Variants of a nanobody against Actinomycetes acetone carboxylase

The starting design is a 115-residue nanobody (VHH) modelled with all three CDR loops against strands and loops of acetone carboxylase from Actinomycetes. Every effect on binding described here comes from a calculation on a predicted structure, with nothing measured by experiment.

Target sequence, possibly a single domain: MPACQTRPVSDRESPAICAAKGCRAAAIWAVVWNNPKLHAPDREKVWVACDEHKQPLADHLAVRSFLKRVEPLRAAD

Starting nanobody: QLQLVESGGGLVQAGGSMRLSCAASRNILLYTMGWHRQAPGKQRELVAKILLRRPNYADSVKGRFTISRDNTKNTVYLQMNSLKVEDTAVYYCAARGFNMDPYYWGQGTQVTVSS

Predicted complex (target, then binder):
Amino acid sequence: MPACQTRPVSDRESPAICAAKGCRAAAIWAVVWNNPKLHAPDREKVWVACDEHKQPLADHLAVRSFLKRVEPLRAAD
Amino acid sequence: QLQLVESGGGLVQAGGSMRLSCAASRNILLYTMGWHRQAPGKQRELVAKILLRRPNYADSVKGRFTISRDNTKNTVYLQMNSLKVEDTAVYYCAARGFNMDPYYWGQGTQVTVSS
């Protein structure tokens, strides 16, 4: 599934640009996940996403039972 | 390079309250921020951590301690209530990136709870 691919970790600094491969939109969502086979149960990883890609990325993780939650990246002001 | 500076430690009577602060040198939005503590002769242990808006606590401090963060000030807090002598330790602020980054550690702040 194209939405399951993310940009390489080595290309990321700090700016919140959507993690979907090929996307350059600003990220406004946090897709929080954990792989139970690789991570301690309380360890959480984050894929940041724009409005368009938050659901495809979340769906990809949910099919694998990795998805924890989807929430705004920043609190409302 | 992320630098962490703790403040707020000191001496407090059992049953009292204290708030620790940890100032970060840059944006902490995507970091898992936490507090660890080390009592004399014991290993450093996790006390609390927070990613975005979701905290997690060690069983020994649940209901007594609250971790929070203010991303506009790049600061993390630990509110400690109902303190016990067993809470006496050096408290360290810690940060870990959302990938496999190593931990960043502060210098630590002493908390001493007297009976």

Numbering is sequential along each chain and follows no antibody scheme. In CDR1, L29 rests on target L73 and L30 on target V48. In CDR2, K49 and R53 form salt bridges with target D42 and E71, respectively, and L51 lies against target E44 and V46. In CDR3, F98 meets target R12. Binder R54 and R96 sit near like charges, target R69 and R43. Each variant is compared with its parent, the best design so far.

R53H replaces the CDR2 arginine that pairs with target E71 and hydrogen-bonds to the backbone of target P72. The variant is predicted to bind more weakly. It cannot be placed reliably, but the shorter, mostly neutral histidine probably fails to reproduce those interactions.

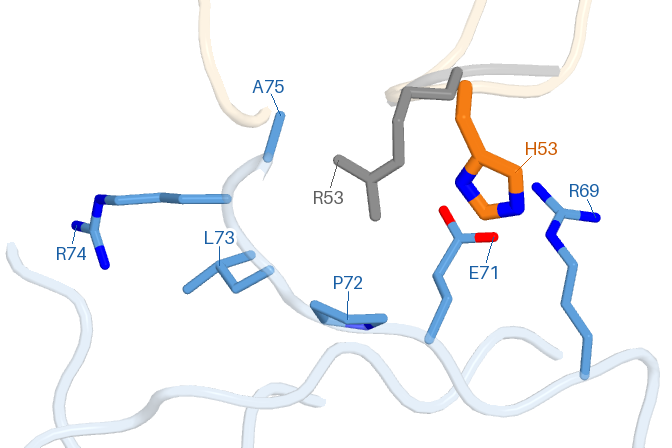
R53H overlaid on the parent's pose near target E71 and P72, with the old side chain gray, the new one orange and target residues blue. The close-ups each come from a single predicted structure, whose polar contacts are dashed; the description keeps to bonds found in a majority of the models.

L30S+L51I alters the CDR1 leucine on target V48 and the CDR2 leucine on target E44 and V46. The predicted effect is negative, and the new contacts are uncertain. Serine offers less nonpolar surface and isoleucine branches closer to the backbone, so either could loosen packing against the strand valines.

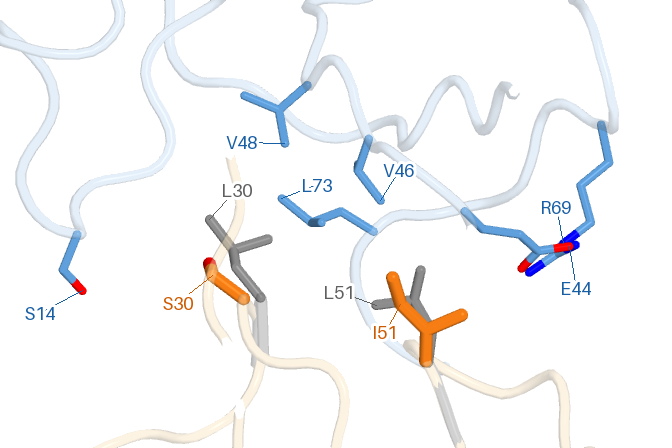
L30S+L51I overlaid on the parent's pose near target E44, V46 and V48.

L30Y+R53Y puts tyrosines in place of the leucine touching target V48 and the arginine engaging target E71 and P72. This variant is expected to be a weaker binder. No dependable arrangement emerges; crowding at binder position 30 and loss of charge at 53 are both plausible causes.

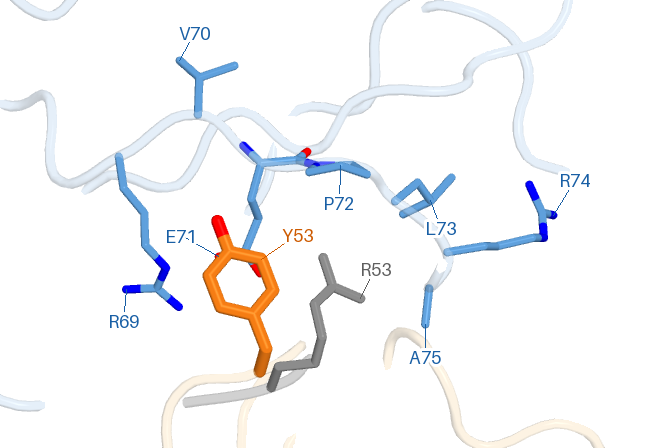
R53Y overlaid on the parent's pose near target E71 and P72.

R54L removes the CDR2 positive charge lying against target R69. The edit is predicted to diminish binding and leaves the pose uncertain. Relieving repulsion is apparently not enough, perhaps because leucine is poorly suited to such polar surroundings.

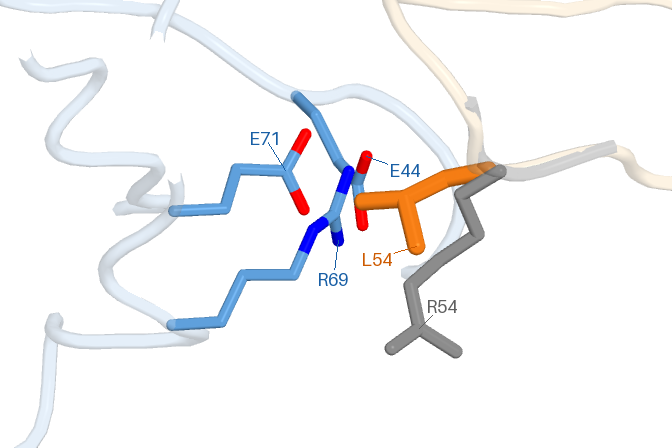
R54L overlaid on the parent's pose near target R69 and E71.

R53K+R54D changes both CDR2 arginines, the first contacting target E71 and P72, the second target R69. The variant is predicted to bind more weakly, so the starting design remains the parent. Aspartate could in principle pair with target R69, but no reliable geometry supports this, and the two edits cannot be separated here.

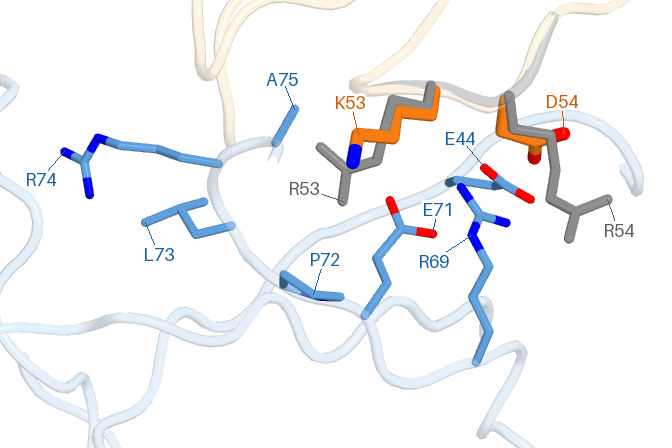
R53K+R54D overlaid on the parent's pose near target R69, E71 and P72.

F98W enlarges the CDR3 aromatic residue resting on target R12. The predicted effect is positive, and this variant becomes the parent. W98 touches target V9 and K45 as well as R12, while binder L30 gains contact with target P15. The broader ring probably helps by covering more target surface.

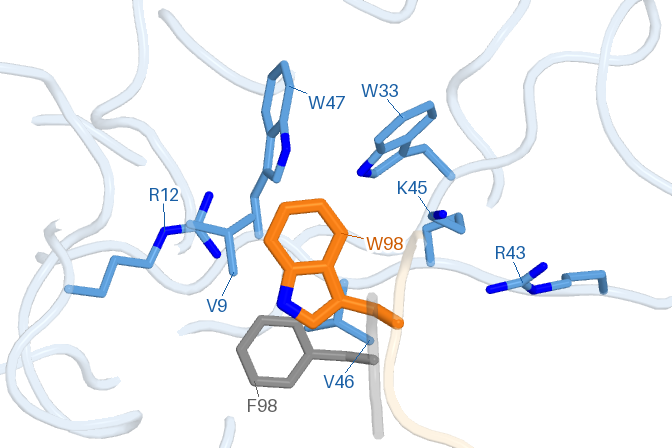
F98W with target V9, R12 and K45.

L29F+L52V changes the CDR1 leucine on target L73 and a CDR2 leucine that now lies against target E71. The variant is expected to be a much weaker binder, and its placement is unresolved. Phenylalanine may be too bulky, or valine too short to preserve the packing.

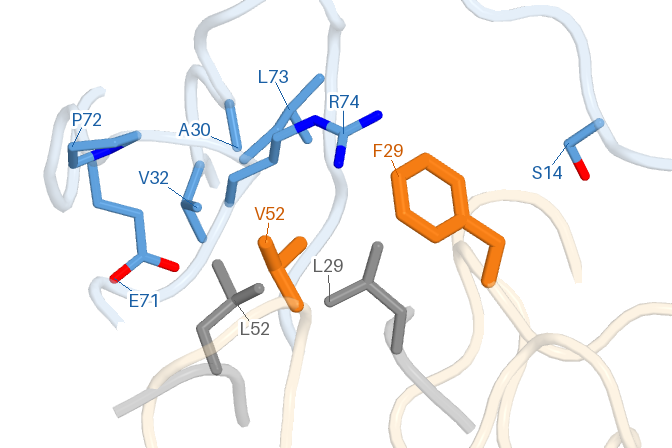
L29F+L52V with target E71, P72 and L73.

L29I+W98D reshapes the leucine on target L73 and substitutes an acid for the tryptophan on target V9, R12 and K45. Predicted binding is essentially unchanged, and the parent is kept. I29 touches target L73 and R74, whereas D98 only grazes target R12, K45 and V46. Added CDR1 packing or attraction to nearby positive charges may offset the missing ring.

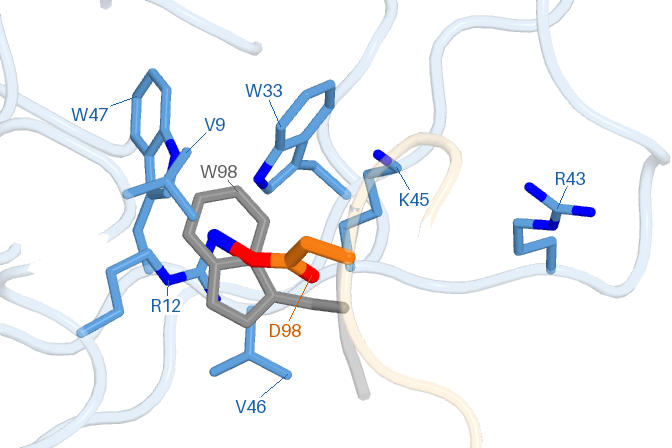
W98D with target R12, K45 and V46.

L51F+W98F places phenylalanine at the CDR2 position touching target E44 and V46, and restores it at the CDR3 position touching target V9, R12 and K45. The predicted effect is strongly negative, with no trustworthy pose. Undoing F98W probably contributes, and a ring at binder position 51 may also fit poorly.

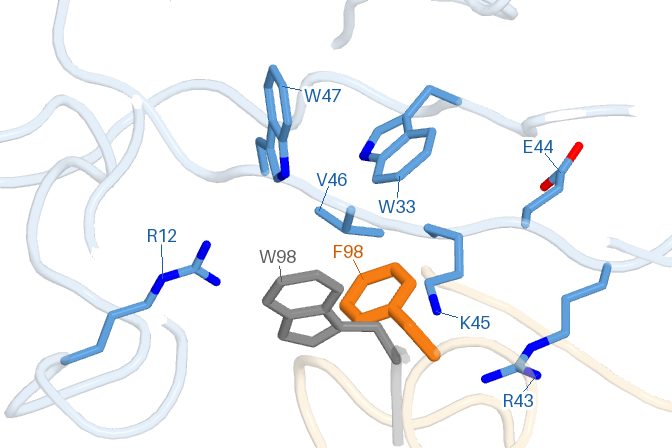
W98F overlaid on the parent's pose near target R12, K45 and V46.

R53K, now alone, exchanges the arginine contacting target E71, P72 and, in this parent, A75 for another basic residue. The variant is predicted to bind much more weakly. Its contacts cannot be assigned, but charge alone seems insufficient: arginine's reach and flat, hydrogen-bonding guanidinium group may both matter.

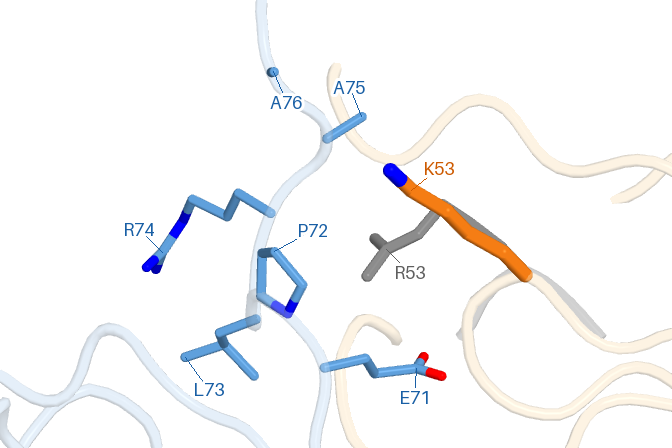
R53K overlaid on the parent's pose near target E71, P72 and A75.

R53M gives the same position, facing target E71, P72 and A75, a long uncharged side chain. It is predicted to diminish binding, so the F98W design remains the parent. The geometry is again doubtful, although the result fits a preference for arginine's polar tip over length alone.

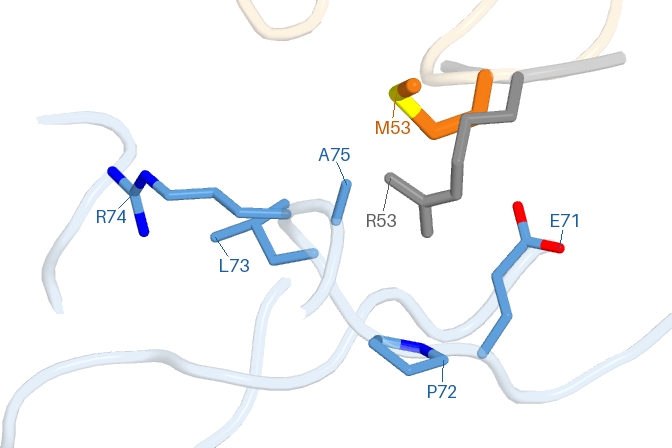
R53M with target E71, P72 and A75.

R54S+P102D replaces the arginine near target R69 and a CDR3 proline that has no consistent target contact. The variant is predicted to bind much more tightly, and both edits are carried forward. S54 hydrogen-bonds to target R69 and E71, while D102 sits near the like charge of target D11. Binder Y31 gains a hydrogen bond to the target D11 backbone, L51 reaches target V32, W98 trades target R12 for D11, and L29 leaves target L73. Replacing repulsion with hydrogen bonds is a plausible explanation, but removing proline may also let CDR3 settle differently, and neither edit is tested alone.

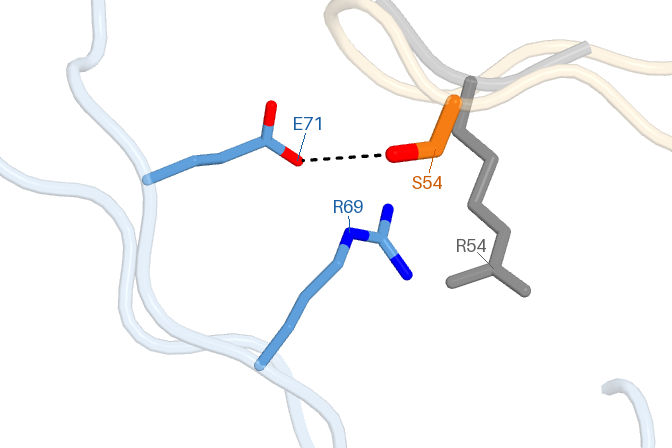
R54S with target R69 and E71.

R26H+W98V changes a CDR1 arginine lying on target R12 and the tryptophan that now touches target V9, D11, P15 and V46, with a backbone-to-backbone hydrogen bond to the last. The pair is predicted to boost binding and defines the new parent. H26 only brushes target R12. V98 lies against target V46 and makes backbone hydrogen bonds to target D11, R43 and K45. Binder L29 gains target P15 and L73, and L30 gains target D11. Binder Y31 and N99 lose hydrogen bonds to the backbones of target D11 and V9, respectively, and L51 leaves target V32. Valine may let the CDR3 backbone approach more closely, and histidine may ease repulsion near target R12, but their separate contributions are unknown.

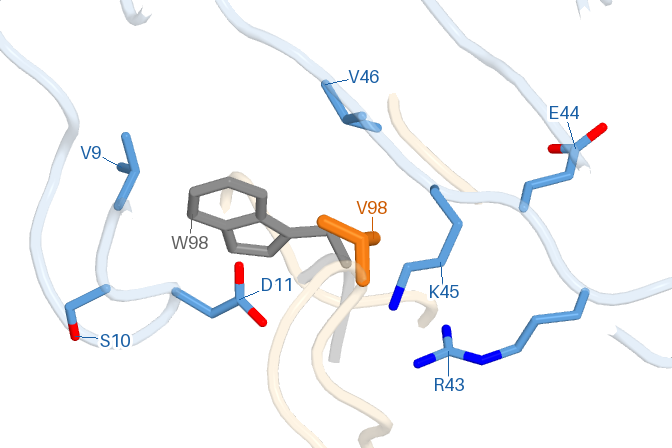
W98V with target D11, R43, K45 and V46.

N27S+L30I edits two CDR1 residues, the asparagine on target S14 and the leucine now surrounded by target D11, P15, V46 and V48. A much weaker binder is expected, and the model does not settle on a placement. Isoleucine's branching may not suit this patch, or serine may fall short of target S14.

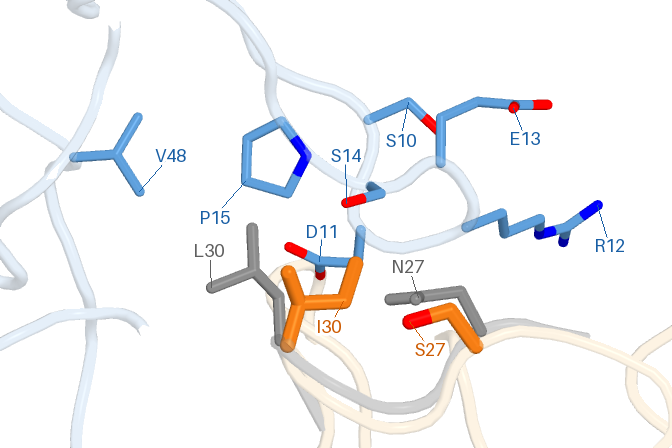
N27S+L30I overlaid on the parent's pose near target S14, P15 and V48.

L30H+V98T introduces polar groups at that same leucine and at the valine resting on target V46. The variant is predicted to bind far more weakly. Its contacts are unresolved, but both edits would bring polar atoms against largely nonpolar surface, where they may lack hydrogen-bond partners.

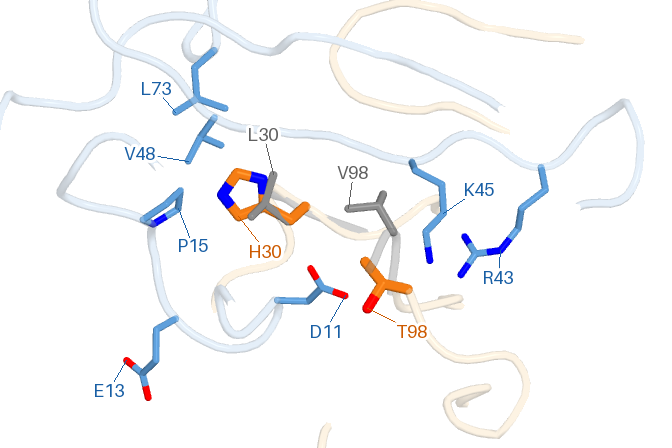
L30H+V98T overlaid on the parent's pose near target P15, K45 and V48.

S54N lengthens the CDR2 residue that hydrogen-bonds to target R69 and E71. The predicted effect is strongly negative, and the parent is retained. N54 lies against target R69 without either hydrogen bond, and binder N27, L30 and Y31 lose packing against target S14, D11 and R12, respectively. The small hydroxyl appears to fit a geometry that the larger amide cannot, with consequences reaching CDR1.

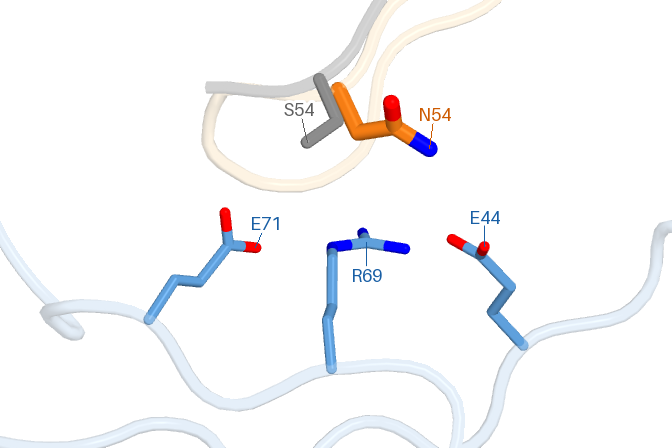
S54N with target R69 and E71.

The best design overall is R26H+R54S+F98V+P102D. It is predicted to bind much more tightly than the starting design, and its interface is modelled with moderate confidence.

Final nanobody: QLQLVESGGGLVQAGGSMRLSCAASHNILLYTMGWHRQAPGKQRELVAKILLRSPNYADSVKGRFTISRDNTKNTVYLQMNSLKVEDTAVYYCAARGVNMDDYYWGQGTQVTVSS

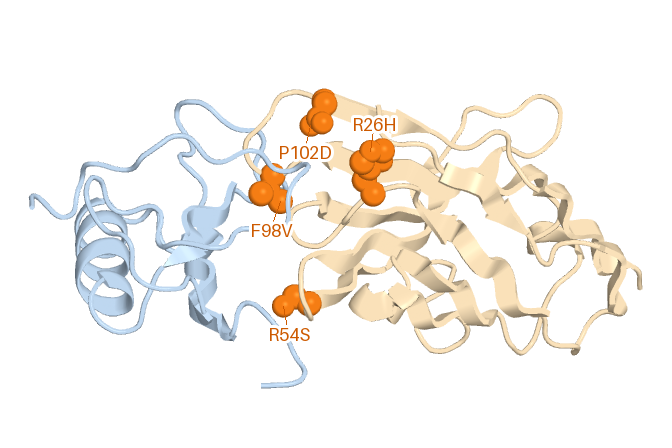
The final complex, with the target pale blue, the binder pale orange and side chains that differ from the start as orange spheres.

In CDR1, the predictions favor aliphatic side chains: L29 against target P15, L73 and R74, and L30 against target D11, P15, V46 and V48. Binder N27 and Y31 flank them on the target loop spanning D11 to S14. Isoleucine appears tolerable at binder position 29. Every replacement of L30 accompanies weaker predicted binding, though always alongside a second edit.

In CDR2, they favor arginine at 53 and a small hydrogen-bonding serine at 54, facing target R69 and E71. Histidine, lysine and methionine at 53, and leucine and asparagine at 54, are each disfavored as single edits. In the final model R53 makes a backbone hydrogen bond to target E71 and touches target A75, so its earlier salt bridge may not fully explain the preference. Binder K49 pairs with target D42, while L51 covers target E44 and V46 and L52 meets target E71.

In CDR3, the favored design has a compact valine on target V46, with backbone hydrogen bonds from binder G97 through M100 to target D11, R43 and K45. A large ring at 98 therefore seems optional, although tryptophan is preferred to phenylalanine. Binder D102 forms a salt bridge with target R12 despite the nearby target D11, and binder Y104 hydrogen-bonds to the same arginine. Overall, the predictions argue against replacing binder R53, enlarging S54, or disturbing the leucines at 30, 51 and 52, even with substitutions that look conservative.